# Side-chain preferences of a minibinder for a Corynebacterium DUF1877 protein

A tryptophan on a strand of the target, a DUF1877 family protein from Corynebacterium, marks a site of nonpolar side chains bordered by charged ones. A 72-residue minibinder covers it mainly with its third helix.

Target sequence: MSVGVFFRLSDAEVSPLLNFDGCGKQLVQFLSDMQEQYVDSACEVDTAWDPIHCSLNPFEENQPLDHKAVVSGAHCLLDDIHIGWVTHLDPEQVKKVHSFLDELTDERFTRCYNVMPENLRNPEYGPQECASALGWLEKLRVFYGLAAQESKHVIFSVAF

Starting binder: MEERKKILSEKFGEEIDYLYYLIVENGRDLDKNDEMWIFFRFRRIFEDMGASEELLEIYDEYFLELLEFKNQ

Predicted structure:
């Protein structure tokens, strides 16, 4: 099960990641160390990033950047299926994502989740997956609010 | 690619058909983030349906082959 983590980082803190001169494994290790060091800057969402992203981004349709960027960011720093997936949002993009999340009601999210094809939902726990995702979405909404208020970058990471 | 598709389809036929449609036939321009997201979503579904580690590794390689095939 792939656990997702979001980091809210200042310009100084994000700079080494944007200019990273190592391999993908070293990048993932760098983020793992950062998570331990910057506990207050990290938002752990377990596996909920996946159903959240799928609810906001139906596979067959392109969505506005604000929808995609909630989880998948705008710039890809790592896209190696054997190592991990790391993405980035700059502070202007973070503010747009926060505005979208502020307007996103639980009712609208639930409708989006239920439009997902049934074979792309947990077949045994679909309603429980949606309810769980709503709880984690609230944690993520609070996180993006802090990131926007602080004019921070956001890094999303999933690693093997 | 056809061998891995056959193996995966024995248990996940509908899912693999939909994956093929999304990557190869849909015509939507997928960026790198879209590809990673699709990869992880299908992998999680197969895990939840009880796929062995060996079968998941076959999926991983099949996904990479699909991306190469799409770009031909």
């Amino acid at each position: 099960m792939s656990v997702g983590v979001f980091f809210r980082l200042s310009d100084a803190e994000v700079s080494p990641l944007l200019n990273f001169d190592g391999c993908g494994k070293q990048l993932v290790q760098f983020l793992s160390d950062m998570q331990e060091q910057y506990v207050d800057s990290a938002c752990e969402v377990d596996t909920a990033w996946d159903p959240i992203h799928c609810s906001l981004n139906p596979f067959e349709e392109n969505q506005p950047l604000d929808h995609k960027a909630v989880v998948s960011g705008a710039h890809c720093l790592l896209d190696d299926i054997h190592i991990g997936w790391v993405t980035h949002l700059d502070p202007e993009q973070v503010k747009k994502v926060h505005s979208f999340l502020d307007e996103l009601t639980d009712e609208r999210f639930t409708r989006c989740y239920n439009v997902m094809p049934e074979n792309l939902r947990n077949p045994e726990y679909g309603p429980q997956e949606c309810a769980s995702a709503l709880g984690w979405l609230e944690k993520l909404r609070v996180f993006y609010g802090l990131a926007a208020q602080e004019s921070k970058h956001v890094i999303f990471s999933v690693a093997f | 690619m056809e061998e891995r598709k056959k193996i995966l389809s024995e248990k996940f036929g509908e899912e693999i058909d939909y994956l093929y449609y999304l990557i190869v036939e849909n015509g939507r321009d997928l960026d790198k983030n879209d590809e990673m997201w699709i990869f992880f979503r299908f992998r999680r579904i197969f895990e939840d349906m009880g796929a062995s580690e060996e079968l998941l590794e076959i999926y991983d390689e099949y996904f990479l082959e699909l991306l190469e095939f799409k770009n031909q």

All structures, and all gains, losses and neutral effects described here, are computed estimates rather than measurements.

## The polar border

The first mutant combines R28S and R44S. Binder Arg28, in a loop, hydrogen-bonds to target Asn62 and the Phe59 backbone, while Arg44, in helix 3, hydrogen-bonds to target Thr47 and forms salt bridges with Asp50 and Glu129. The pair is expected to reduce affinity. Serine is probably too short to reach these partners: Ser28 has no stable contact, and Ser44 only grazes target Met1 and Asp50.

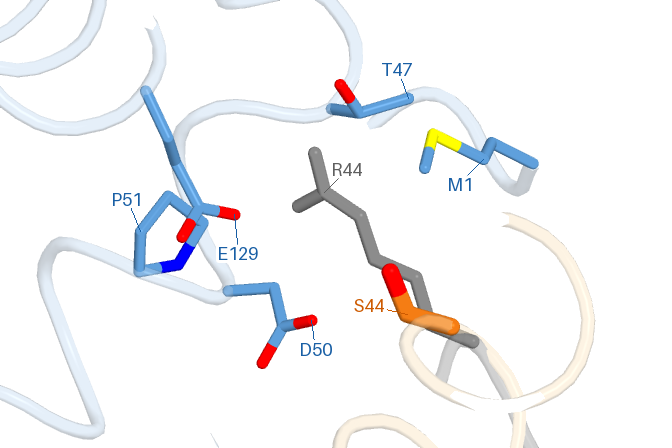
R44S near target Thr47, Asp50 and Glu129, with the old side chain gray, the new one orange and target residues blue. Each close-up shows one of several predicted models, with close polar atoms joined by dashes; the text counts only contacts that most of the models share.

E14D and Y18I alter helix 2, where Glu14 brushes target Asn119, and Tyr18 hydrogen-bonds to target Glu60 and rests against Leu120. Predicted affinity is essentially unchanged, so the starting design remains the running best. Asp14 still brushes Asn119, and Ile18 keeps only Leu120, suggesting that the bond to Glu60 is dispensable.

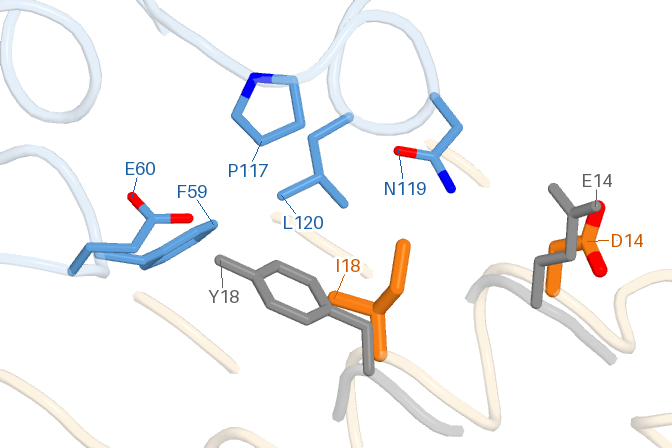
Y18I and E14D with target Glu60, Asn119 and Leu120.

D48Y replaces a helix 3 aspartate that makes only glancing contact with target Met1 and Asn122. No real change in affinity is expected. Tyr48 lies against Asn122 and hydrogen-bonds to target Glu129, but these added contacts bring no evident benefit.

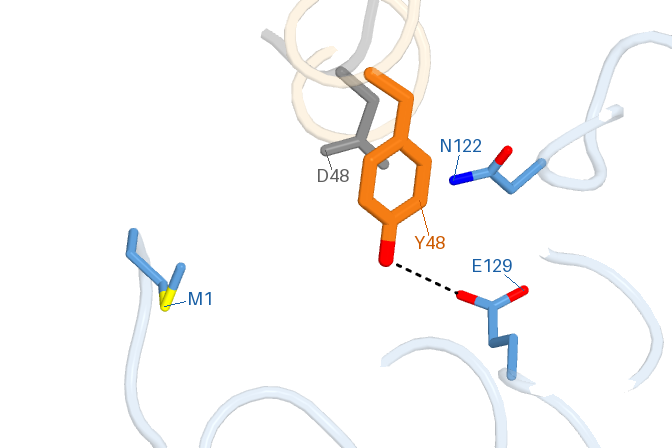
D48Y with target Met1, Asn122 and Glu129.

D48N converts the same loosely engaged aspartate to its amide. This mutation is expected to enhance affinity and is carried forward. Asn48 hydrogen-bonds to the backbone of target Asn119 and Leu120, and binder Arg44 also gains a bond to the Leu120 backbone. Since tyrosine removes the charge without benefit, the likely advantage is a compact side chain that can donate hydrogen bonds.

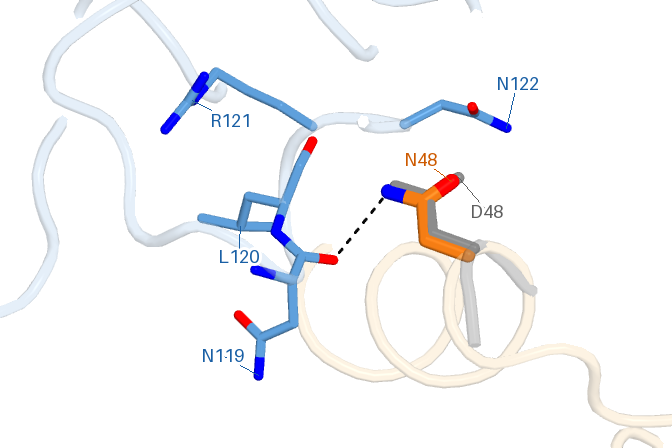
D48N with target Asn119 and Leu120, the old binder superimposed on the new pose.

D34E accompanies D60I in the next mutant. Binder Asp34 forms a salt bridge with target Lys68, and Asp60, in helix 4, skims target Ile81. Together they are expected to reduce affinity sharply. Glu34 keeps the bridge and Ile60 packs against Ile81, so the local contacts do not explain the loss, although the binder shifts on the target.

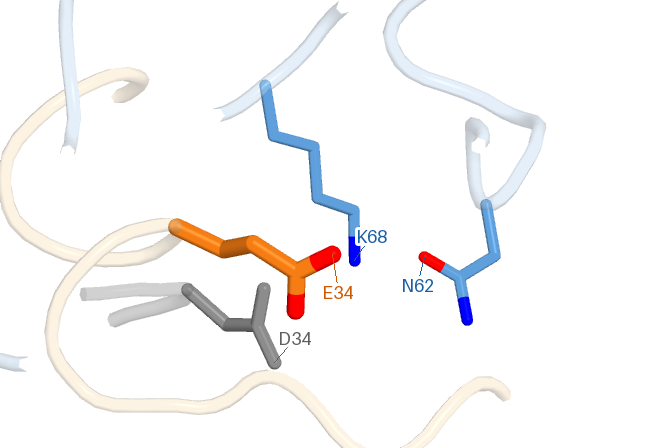
D34E with target Asn62 and Lys68.

## Helix 3 and the nonpolar center

M36S and R41Q both fall in helix 3. In the running best, Met36 nestles among target Asp79, Ile81, Trp85 and Phe160, and Arg41 lies along target Phe59 and Leu120. A large reduction in affinity is expected. The mutant cannot be placed reliably on the target, so its contacts are unknown. Shortening both side chains plausibly removes essential packing.

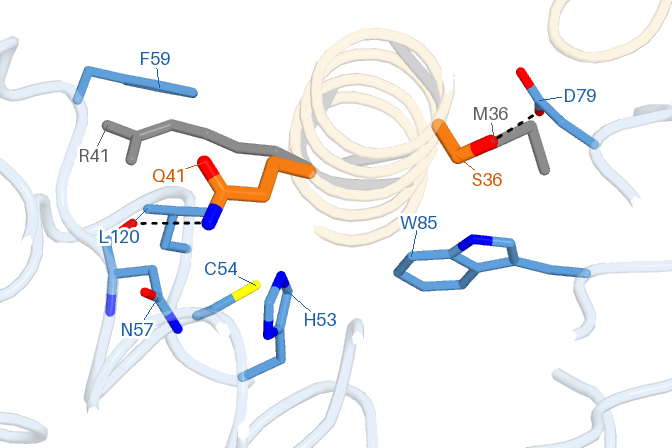
R41Q and M36S with target Phe59, Asp79, Trp85 and Leu120.

M36L changes the same methionine, while I45Y replaces an isoleucine that rests on target Asn119 and Leu120. Predicted affinity falls steeply. Leu36 loses Phe160, Tyr45 adds a hydrogen bond to the Asn119 backbone, and the binder moves. Either the branched leucine or the bulky tyrosine could be disturbing the fit.

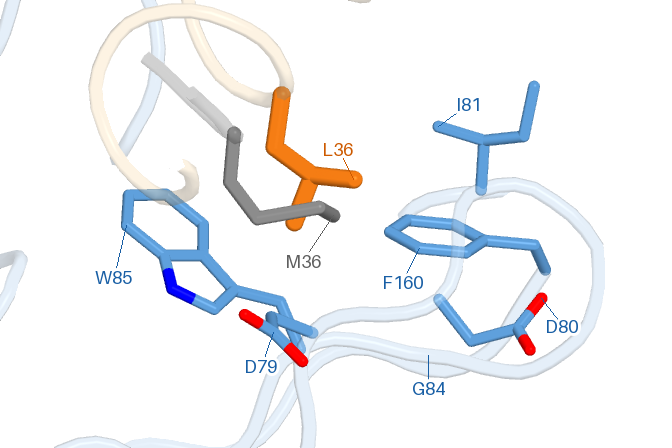
M36L with target Asp79, Ile81, Trp85 and Phe160.

R43M replaces a helix 3 arginine with no lasting target contact in the running best. The expected effect on affinity is neutral. Met43 is equally unengaged, which probably explains the tolerance.

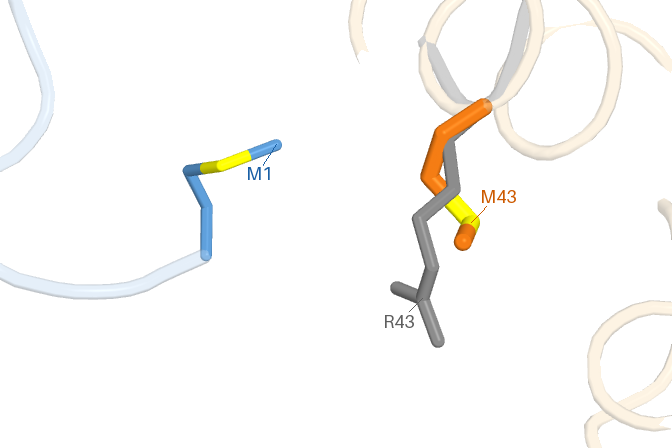
R43M with target Met1.

E15D shortens a helix 2 glutamate that grazes target Asn119, and N48D reverts the asparagine bonded to the target backbone at Asn119 and Leu120. The mutant is expected to reduce affinity. Asp15 keeps its marginal contact, whereas Asp48 disengages. Given the earlier result for D48N alone, the lost amide is the likelier cause.

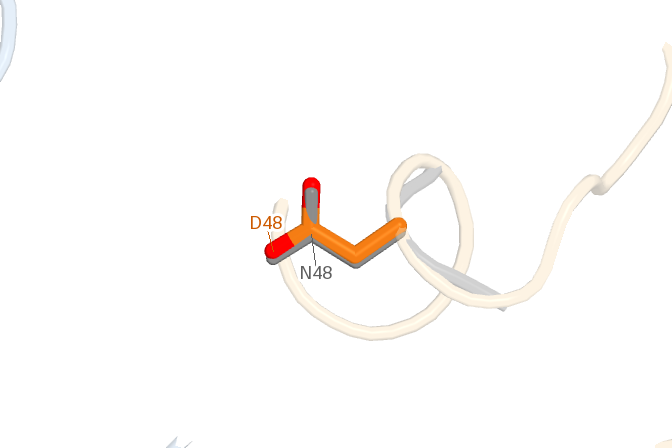
N48D, with the old binder superimposed on the new pose and no target residue near enough to draw.

M36V, on its own, changes the methionine that touches target Asp79, Ile81, Trp85 and Phe160. It is expected to reduce affinity greatly. Val36 retains Asp79 and Trp85 but reaches neither Ile81 nor Phe160. This patch appears to need a long, flexible side chain, and valine's poor helix propensity may add to the cost.

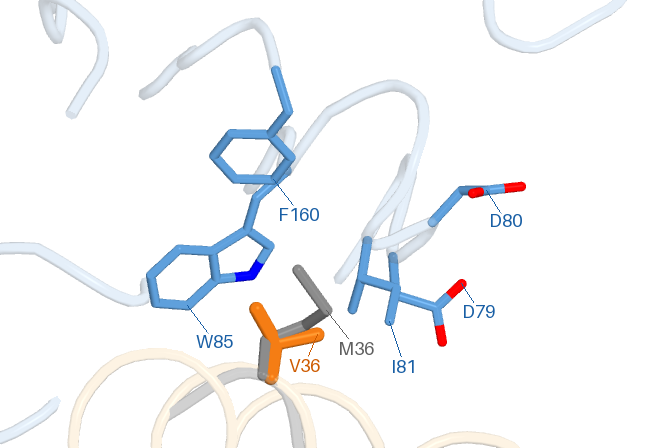
M36V with target Asp79, Ile81, Trp85 and Phe160.

F40Y adds a hydroxyl to the binder ring that sits against target Trp49, Trp85 and Phe160. Affinity is predicted to stay about level. Tyr40 loses Phe160 but still meets both tryptophans, apparently preserving enough aromatic packing.

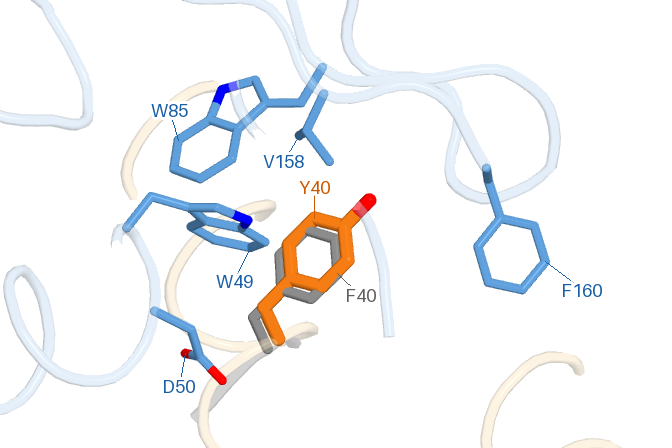
F40Y with target Trp49, Trp85 and Phe160.

M49Q replaces a methionine late in helix 3 that leans on target Asn119. Computed affinity hardly moves. Gln49 makes the same contact, as suits a side chain of similar length beside a polar partner.

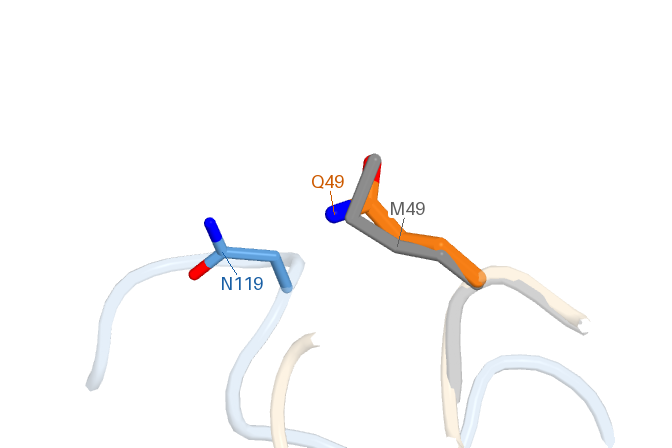
M49Q with target Asn119.

W37F and F39Y exchange aromatic residues in helix 3, where Trp37 contacts target His53, Asn57 and Phe59, and Phe39 contacts target Ile81. The combination is expected to enhance affinity, and both mutations join Asn48 in the running best. Phe37 trades Phe59 for target Cys54, while Tyr39 stays on Ile81. The smaller ring at position 37 may fit more easily, but neither mutation is tested alone.

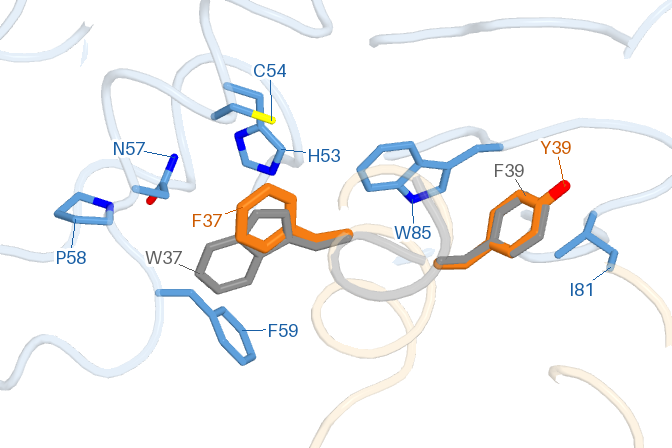
W37F and F39Y with target His53, Cys54, Asn57, Phe59 and Ile81.

## Around the target's Phe59 loop and Trp85

Y18R replaces the helix 2 tyrosine, which now lies against target Phe59. Little difference in affinity is expected. Arg18 finds no stable partner despite the nearby target Glu60, while binder Glu15 gains a hydrogen bond to target Asn119 that may compensate.

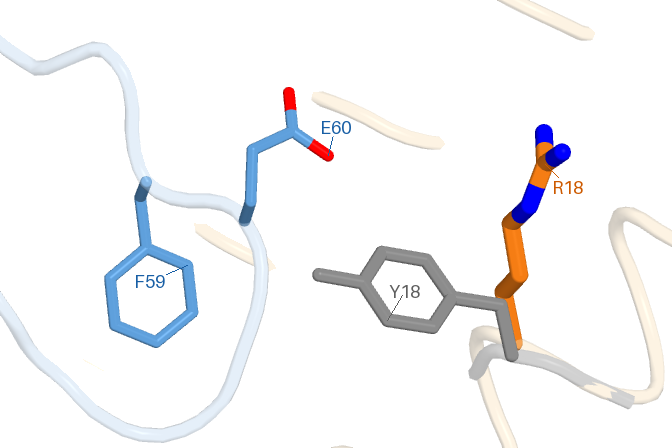
Y18R with target Phe59 and Glu60.

F37A removes the ring touching target His53, Cys54 and Asn57, and S52T alters a binder loop residue with no persistent contact. These mutations are expected to enhance affinity, and both are retained. Ala37 touches target Trp85, Thr52 remains unengaged, and binder Tyr18 moves from target Phe59 to Pro117, Asn119 and Leu120. A small residue at position 37 may let the helix settle better, though a contribution from Thr52 cannot be excluded.

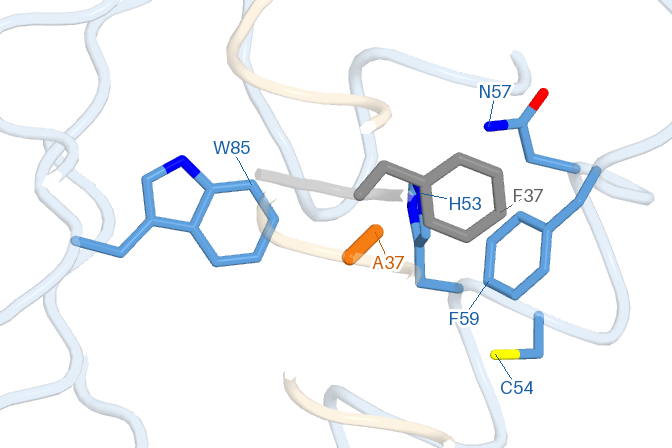
F37A with target His53, Cys54, Asn57 and Trp85.

Y18R returns, paired with E68A. Binder Tyr18 now hydrogen-bonds to target Glu60 and contacts Pro117, Asn119 and Leu120, whereas binder Glu68, in helix 4, has no stable partner. Predicted affinity is comparable to that of the running best. Neither new residue engages the target, but binder Glu15 bonds to Asn119, and binder Lys32 and Asn33 reach target Cys76, perhaps offsetting the loss.

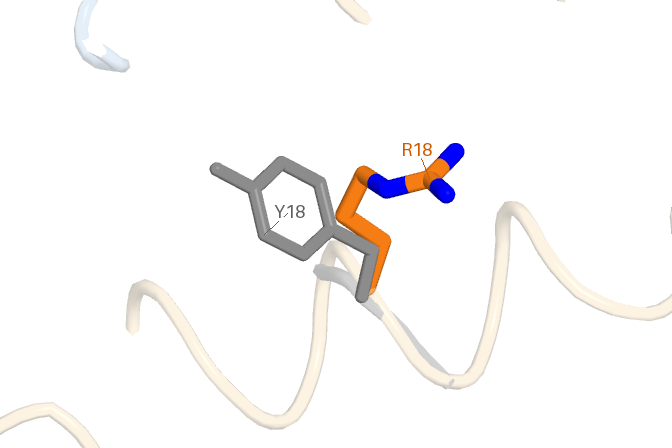
Y18R, with the old binder overlaid on the new pose and no target residue within drawing range.

N33F is combined with F40L. Binder Asn33 hydrogen-bonds to target Trp85 and the Ser72 backbone, and Phe40 sits among target Ser2, Trp49, Trp85, Val158 and Phe160. The expected result is a severe reduction in affinity. Phe33 spreads over target Lys68, Ser72, Ala74, His75, Cys76 and Trp85 but cannot form those bonds, and Leu40 loses Ser2 and Val158. Either loss may outweigh the added packing.

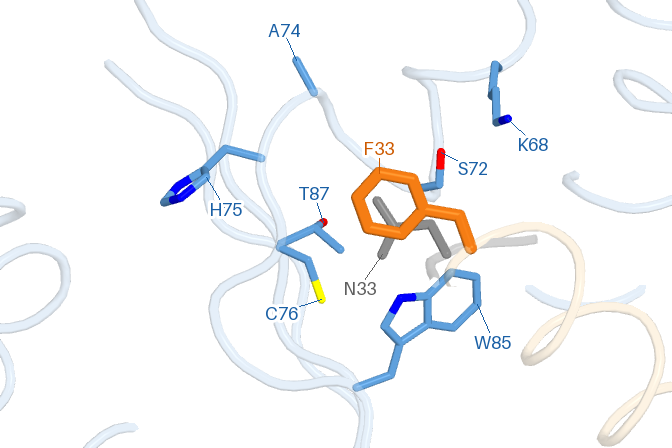
N33F with target Lys68, Ser72, Cys76 and Trp85.

R28K and L67V change a loop arginine lying along target Glu60, Glu61 and Asn62, and a helix 4 leucine without a lasting contact. Affinity is expected to remain much the same, and neither is kept. Lys28 covers the same stretch and hydrogen-bonds to the backbone of target Phe59 and Glu61, while Val67 stays unengaged. Either long, basic side chain seems to suit this acidic loop.

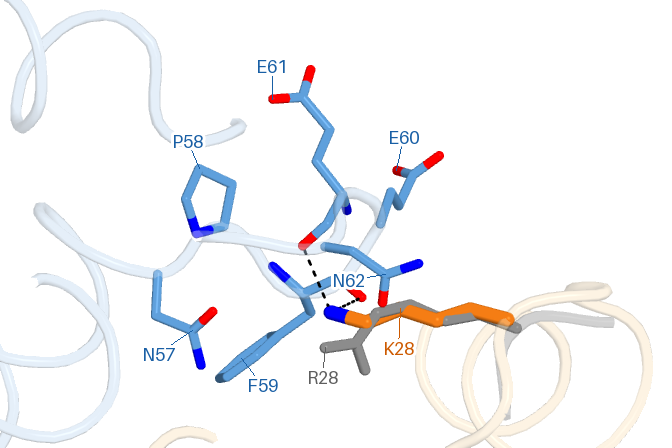
R28K with target Phe59, Glu60, Glu61 and Asn62.

## The interface as a whole

The best design overall carries W37A, F39Y, D48N and S52T. Together these are expected to enhance affinity greatly over the start, and the interface is modelled with confidence.

Final binder: MEERKKILSEKFGEEIDYLYYLIVENGRDLDKNDEMAIYFRFRRIFENMGATEELLEIYDEYFLELLEFKNQ

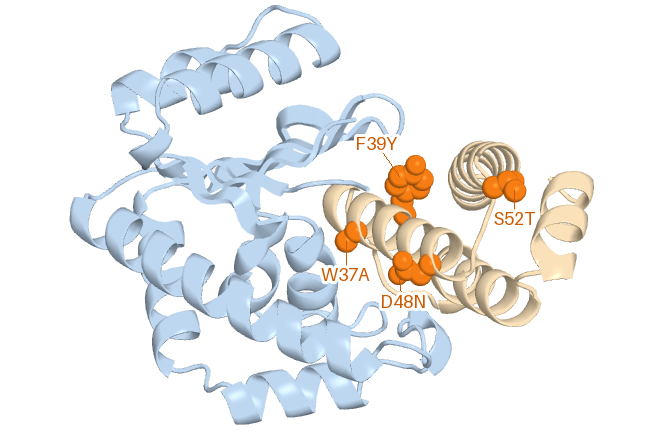
The final complex, with the target pale blue, the binder pale orange and side chains that differ from the start as orange spheres.

The predictions favor a binder whose third helix covers target Trp85 and its nonpolar neighbors. Position 36 is best served by methionine, which reaches target Ile81, and position 40 by phenylalanine or tyrosine against target Trp49 and Trp85. Alanine at 37, tyrosine at 39 and threonine at 52 belong to the favored combination, although each arrives with a second mutation. Asparagine at 48 is the one gain shown in isolation, even though its backbone bonds do not persist in the final model.

Around this center, the predictions favor keeping binder Asn33 for hydrogen bonds to target Ser72 and Trp85, Asp34 opposite target Lys68, Arg41 and Arg44 toward the target's acidic Asp50 and Glu129, Ile45 on target Leu120, and arginine or lysine at 28. The case for keeping these rests on paired mutations. Binder positions 18, 43 and 49 tolerate the substitutions tried. The changes to avoid are a short or branched residue at 36, aspartate at 48 and, less certainly, truncating the interface arginines or exchanging hydrogen bonds beside target Trp85 for nonpolar bulk.